Target, a universal stress protein from Chloroflexota: MMTLFQRILVPLDGSSKAERAIPTAIKLAKSLGSQITLLRVVEIPEPSIENPPEPMKQWVEEATKQAMAEAEGYLQGLSSWFQANDIDVKTVVRAMKPDQDILEVMDLDSIDLILMSPHGRGYQDFGHECLSYGHVADKVLRRSPVPVLLVRGEAHRIPDLEGVARPE

Starting design, an 82-residue minibinder: MILKMSYKIPFPVTEKFRQEVLEKLKEFLDTDKYKPVVYASENEEKGYILEVEITAKKFDKKEKKEIIELVKNTLRILILLQ

A model of the two together, with the target as the first chain:
């Protein structure tokens, strides 16, 4: 019997809004026996000034290293929920552009479903400038060669899910 | 002349965060020429707002653009590190 959605990619950005996809990912993987790839794309800003101060260049480099380490720890923490539920889970951290990195990981890892929230860190609802990339889900939808499942509005927290084992 | 900037951030503006922003701007700006001021503006309907003001004798158009981008990049990195 062929099983659909064997390799599911879950893009995350560290926000609770993006994490809305995780309860669905756990339920799908338990039901289908899927492997889950958790992807965190760290949005490293590119300086837009021609000659940034040398202390700023050094600071950006150090901040990037720190952010990558934090992203690894973040995904390891989340992966424990999948492991506690006997789900095969993999973590990936990227640091370029979210939409491009999502599609690249999708291709490299032979992902057959992208599962994500349409909302993340860059979600705007007050008219002030947001200081992160926006509309990642829209860009992924336009270019993805595989199905994309968007989890909207209904957010169960991982601890609140019925039948989900808690990590120790 | 005062260049005013307002940014929504995803967490409360603590005194520690405000100081970190101010100190980084002082590190990157020529403080003989530019005087940064950073303060919180709280509005329950608008969320957490950080205000940045840069004072100088004058600003040309290129100078304004470069300062705005420097402030944006500094804030993006500090938010990333939270």

The site on the target consists mainly of a loop, around I44 to P53, and the helix that follows it, which exposes P55, M56, W59 and A63. The binder lays its second helix along this largely nonpolar surface, while its first helix meets the target near P55 and W59. All structures here are computed, and every change in binding is a model's estimate of the interface, not a measurement.

Each design makes one or more swaps in the baseline, the best binder so far. The starting design is the first baseline.

What does L81D, at the end of the binder's second helix, do?

Result: It is predicted to bind far worse. L81 rests against target A63 and Q66, whereas the aspartate variant cannot be placed on the target with confidence. A short, charged side chain probably makes a poor substitute for leucine on this patch. The baseline stays.

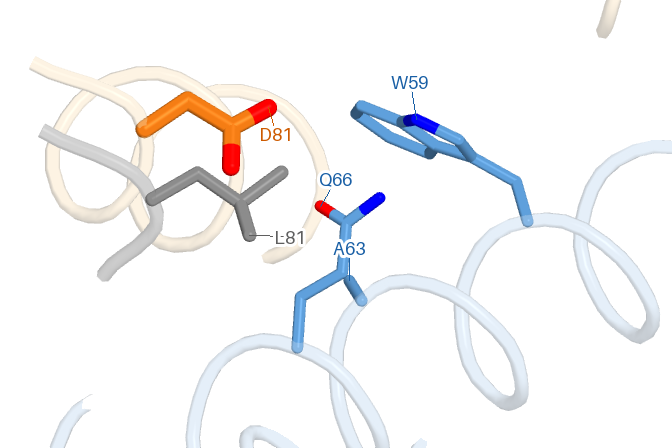
L81D beside target W59, A63 and Q66, with the old side chain gray, the new one orange and target residues blue. Only one of the repeated predictions is pictured each time, with dashes for its possible hydrogen bonds; the discussion ignores those that don't recur across predictions.

How do F28P in the first helix and R76T in the second fare together?

Result: The design ranks far worse and is set aside. F28 covers target P55, M56 and W59, and R76 touches target P45 and L131, hydrogen bonding to the L131 backbone. No reliable binding arrangement emerges for the variant. Proline removes the aromatic ring and may disrupt the helix, but the two effects cannot be separated.

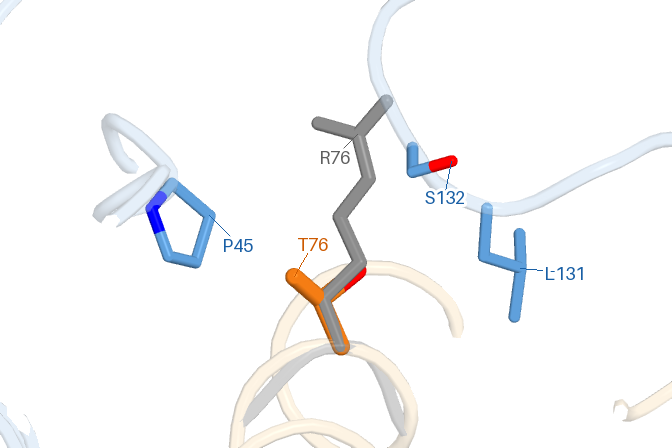
R76T, overlaid on the baseline's pose, with target P45, L131 and S132.

What happens with L70I and N73D, both in the second helix?

Result: The pair is predicted to improve binding. I70 keeps leucine's contact with target P53 and adds I49. N73 touches only target M56, while D73 also reaches P47 and S48, hydrogen bonding to S48 and to the backbone of S48 and I49. A carboxylate suits a loop with exposed backbone NH groups, though neither swap is tested alone. Binder L80 and L81 lose target A67 and Q66, respectively. Both swaps enter the baseline.

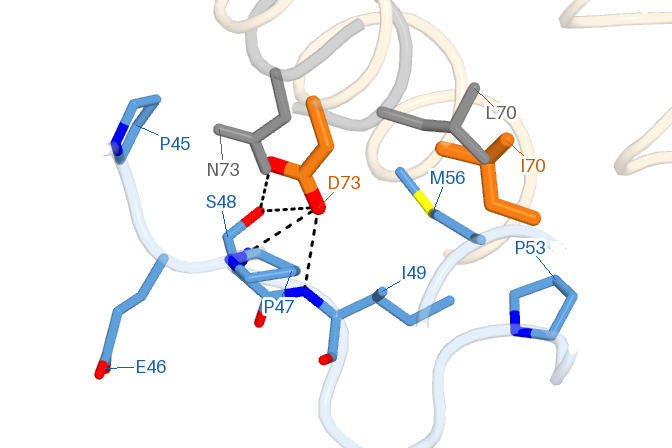
N73D and L70I beside target P47, S48, I49, P53 and M56.

What if binder position 70 takes methionine, I70M?

Result: The design ranks about the same. Methionine keeps target I49 and trades P53 for M56, apparently exchanging one nonpolar contact for a comparable one. The baseline keeps I70.

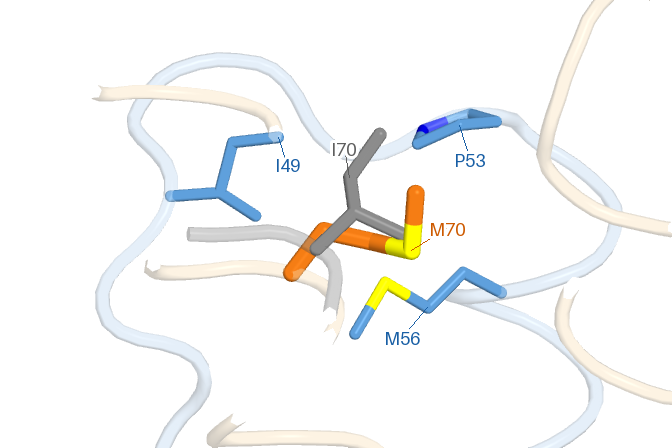
I70M with target I49, P53 and M56.

How does the binder respond to T74V with L80F in its second helix?

Result: Predicted binding is essentially unchanged. Valine touches target W59 just as threonine does. F80 retains leucine's contacts with target I44 and P45 and adds V42 and A67, while binder I70 loses target P53. The wider coverage brings no net gain in this combination, and neither swap is kept.

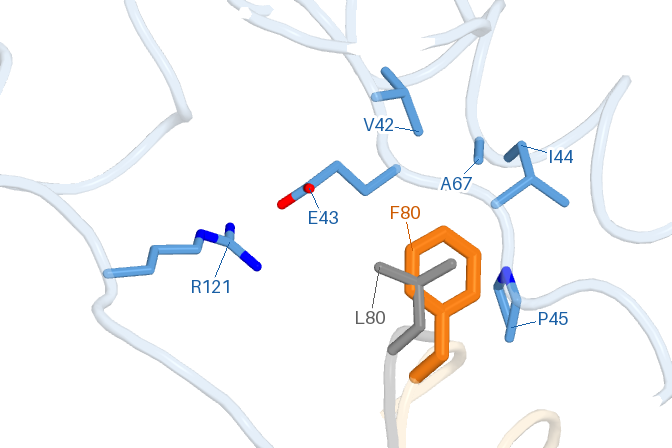
L80F with target V42, I44, P45 and A67.

What does I77W do in the same helix?

Result: This design is expected to be a stronger binder. In the baseline, I77 contacts only target W59. Tryptophan spans I44 and P45 on the target's loop and W59, V60, A63 and T64 on its helix. The broad ring seems to fill the space between them, outweighing a lost hydrogen bond from binder E69 to target S48. W77 joins the baseline.

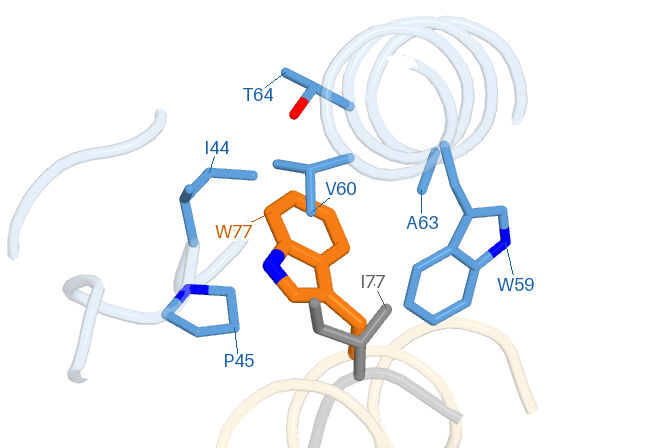
I77W among target I44, P45, W59, V60, A63 and T64.

What follows from combining F28L and D73A, one in each helix?

Result: The combination is predicted to destabilize the complex. L28 still meets target P55, M56 and W59. A73, however, touches only target P47 and has none of aspartate's hydrogen bonds to the loop. The binder shifts, and its I70 leaves target M56. The missing bonds are a likely cause, though the smaller side chain at 28 may contribute. The baseline holds.

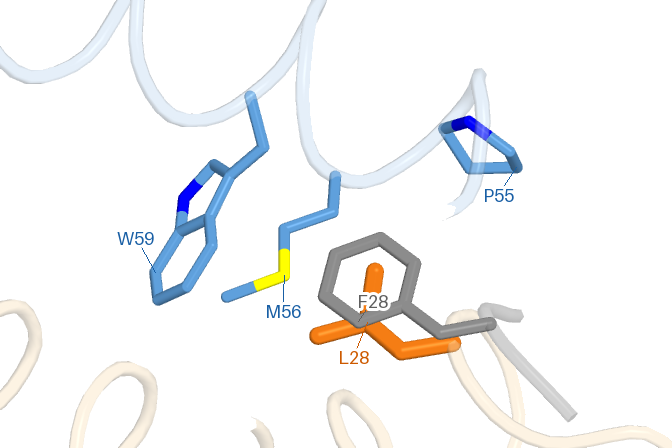
F28L against target P55, M56 and W59.

How does a design with W77I and L80I compare?

Result: It ranks worse and is dropped. I77 reaches target I44, P45 and W59 but gives up V60, A63 and T64. Binder position 80 moves from target V42 to I44 and P45. Binder E66 gains contact with target I49, and E69 hydrogen bonds to target S48 instead of simply lying against it. These gains probably cannot make up for the missing ring, although the swaps are not separated here.

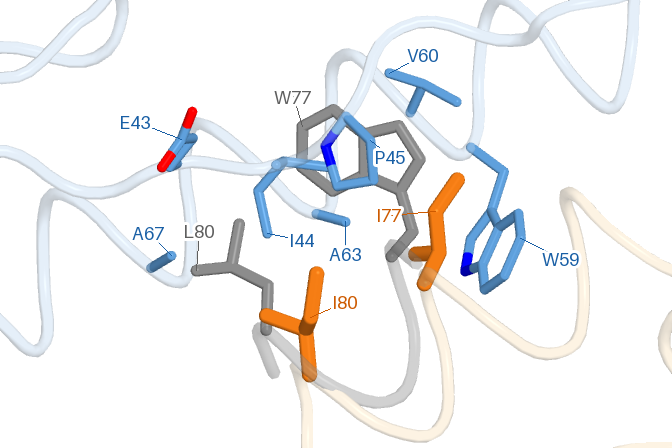
W77I and L80I with target I44, P45, W59, V60, A63 and A67.

What about E27V in the first helix, together with I70M?

Result: The ranking hardly moves. Glutamate and valine alike only graze target P55, so position 27 appears peripheral. M70 keeps target I49 and M56 and loses P53, again with no evident cost. Neither swap is carried forward.

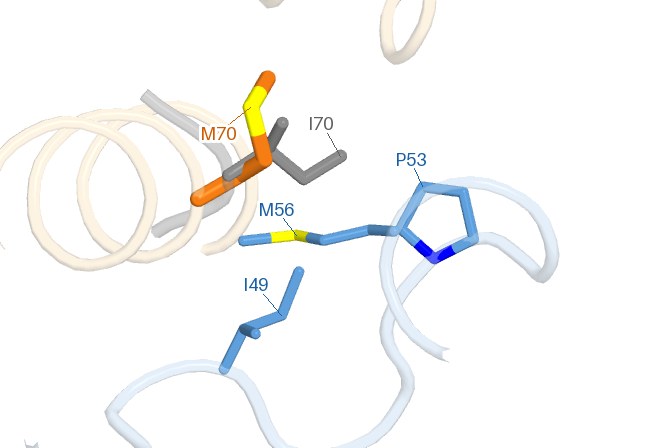
I70M beside target I49, P53 and M56.

What is the effect of F28H in the first helix?

Result: It is predicted to impair binding. Histidine stays on target M56 and W59 but loses P55, while binder L80 picks up target P45. A smaller, more polar ring probably covers this hydrophobic patch less well. F28 remains.

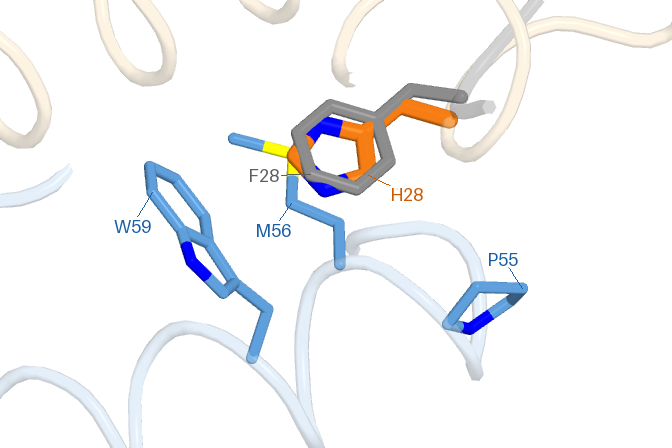
F28H with target P55, M56 and W59.

What does L80F do by itself in the current baseline?

Result: The design is predicted to bind better. L80 here touches only target V42, and phenylalanine extends to I44, P45 and A67 as well. Binder L81 gains target W59, while binder T74 largely withdraws from it. The earlier, neutral design with F80 had T74V and lacked W77, so the benefit of the larger ring seems to depend on its neighbors. F80 enters the baseline.

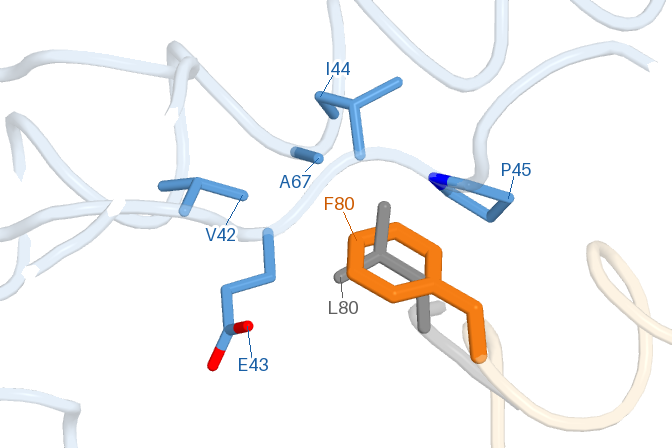
L80F with target V42, I44, P45 and A67.

How does E69L, in the second helix, fare?

Result: It ranks level with the baseline. Leucine lies against target S48 and I49 as glutamate does, suggesting that the charge matters little here. E69 stays.

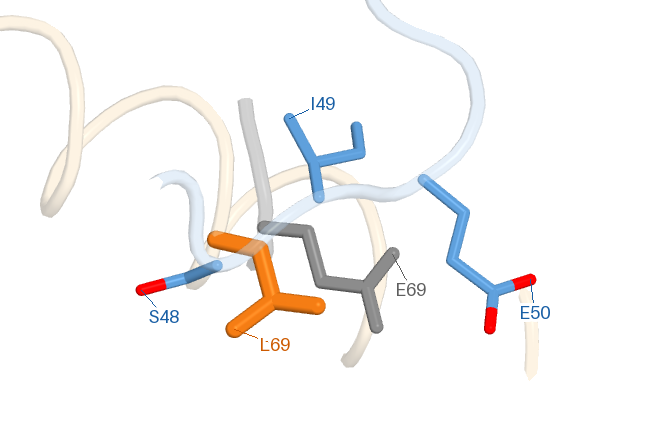
E69L near target S48, I49 and E50.

What happens when W77Y changes the ring at binder position 77?

Result: The design is expected to be a weaker binder. Tyrosine keeps target P45, W59 and V60 and adds a hydrogen bond to the P45 backbone, but loses I44, A63 and T64. The new bond apparently does not repay the lost surface, and W77 is retained.

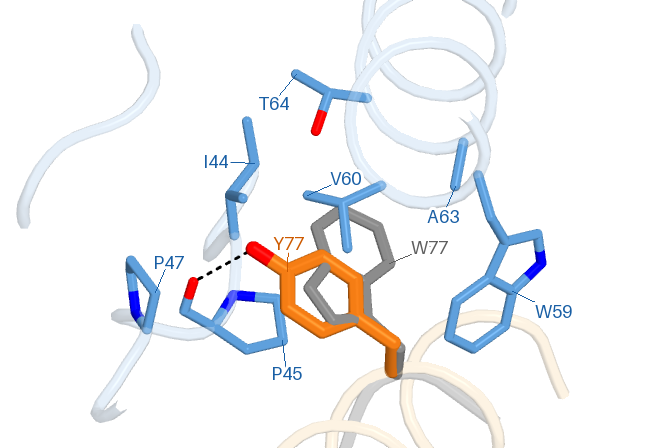
W77Y among target I44, P45, W59, V60, A63 and T64.

And if T74I is paired with W77I?

Result: Predicted binding is far worse. T74 only skims target M56 and W59, and I74 settles against W59. I77 holds target P45, W59 and V60 but loses I44, A63 and T64. Binder I70 also leaves target P53 and M56, while E69 switches to a hydrogen bond with target S48. The smaller side chain at 77 is the likelier cause, but this pair cannot establish that. The baseline is unchanged.

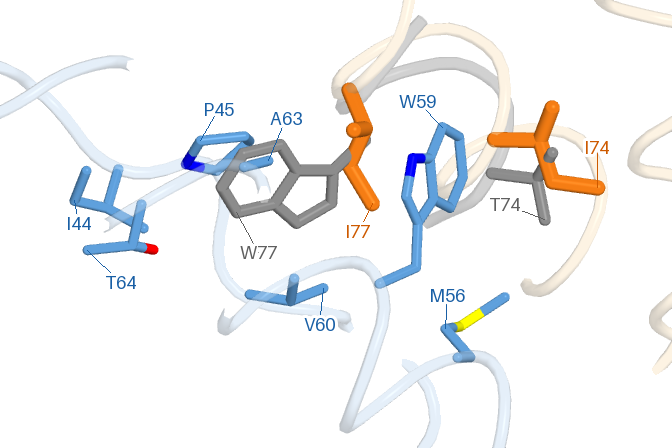
W77I and T74I with target I44, P45, M56, W59, V60, A63 and T64.

What does shortening binder position 69 with E69D do?

Result: There is no appreciable change in rank. Aspartate keeps the contacts with target S48 and I49. As with leucine, the position seems tolerant, and the baseline keeps glutamate.

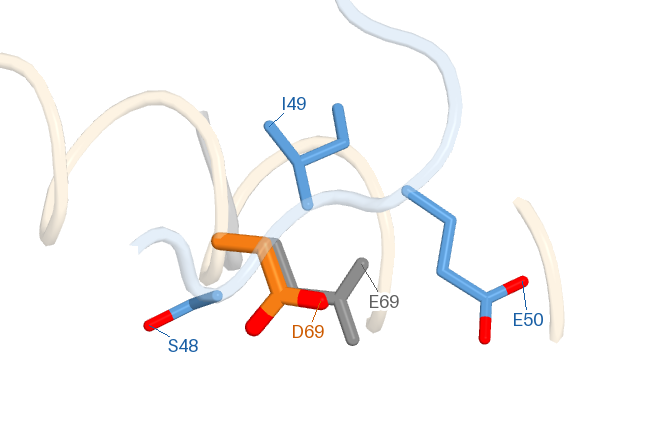
E69D near target S48, I49 and E50.

How does W77I fare alone?

Result: It ranks far worse. Of tryptophan's contacts across the target's loop and helix, isoleucine keeps only W59. Binder T74 moves onto target W59, and E69 loses target S48. This isolates the swap at 77 and supports the idea that a large ring is needed to bridge the site. W77 stays.

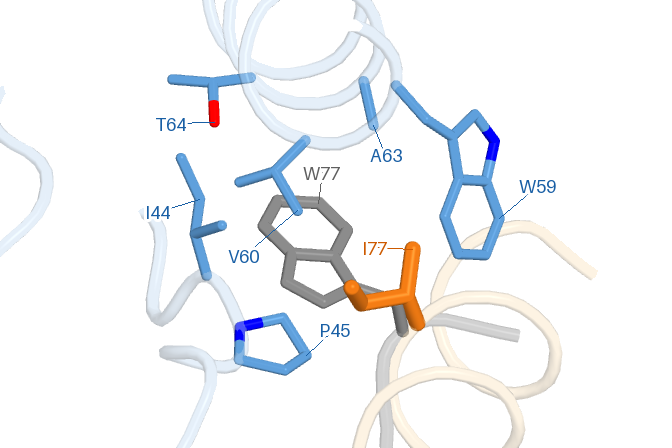
W77I among target I44, P45, W59, V60, A63 and T64.

What comes of L81F at the end of the second helix?

Result: The swap is predicted to weaken the complex. Leucine touches target W59 and A63, but phenylalanine keeps only A63, and neighboring binder F80 loses target I44. The ring may fit awkwardly here, so extra bulk is no guarantee of extra contact. L81 is kept.

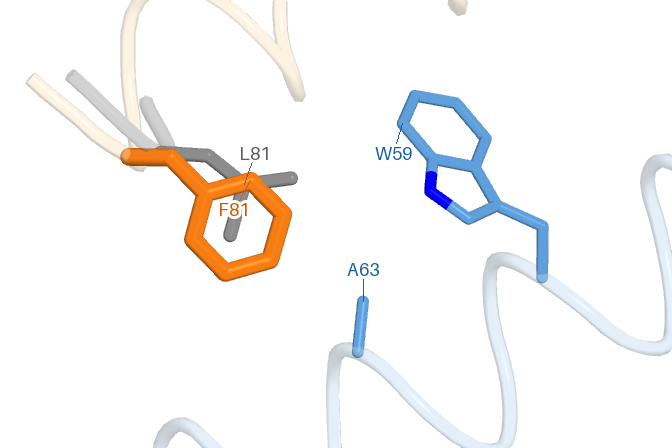
L81F beside target W59 and A63.

How do K24M in the first helix and R76S in the second perform?

Result: Together they rank about the same as the baseline. Methionine lies on target W59 as lysine does. S76 touches target P45 but lacks arginine's hydrogen bonds to S48 and the E46 backbone, and binder L81 loses target A63. The contacts do not explain why these losses cost so little. Neither swap is adopted.

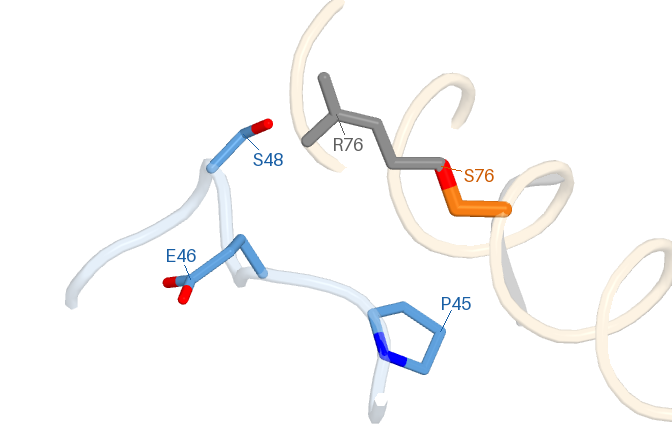
R76S with target P45, E46 and S48.

The best design overall carries L70I, N73D, I77W and L80F. It ranks far better than the starting design, and its interface is predicted with confidence.

Final design: MILKMSYKIPFPVTEKFRQEVLEKLKEFLDTDKYKPVVYASENEEKGYILEVEITAKKFDKKEKKEIIEIVKDTLRWLIFLQ

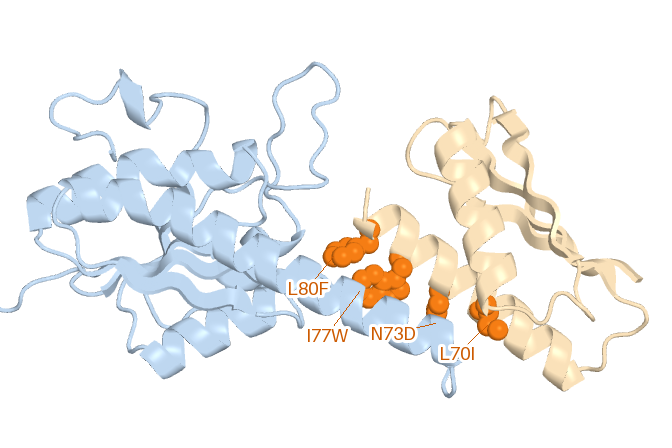
The final complex, with the target pale blue, the binder pale orange and side chains that differ from the start as orange spheres.

For this target, the predictions favor broad nonpolar coverage of the loop and helix, paired with a polar grip on the loop. Binder position 77 is central: tryptophan bridges target I44 and P45 to W59, V60, A63 and T64, and outranks tyrosine and isoleucine. With W77 in place, phenylalanine at 80 extends the coverage to target V42 and A67. Phenylalanine at 28 suits target P55, M56 and W59, and leucine at 81 suits W59 and A63. Aspartate at 73 hydrogen bonds to target S48 and the S48 and I49 backbone, though its support comes only from paired swaps. Position 70 accepts isoleucine or methionine against target I49.

Binder position 69 tolerates both acidic and nonpolar side chains, and 24, 27, 74 and 76 each accept a change in at least one pairing. The predictions argue against a smaller side chain at 77, histidine at 28, and aspartate or phenylalanine at 81. Less directly, they also disfavor proline at 28 and removing the hydrogen bonds at 73.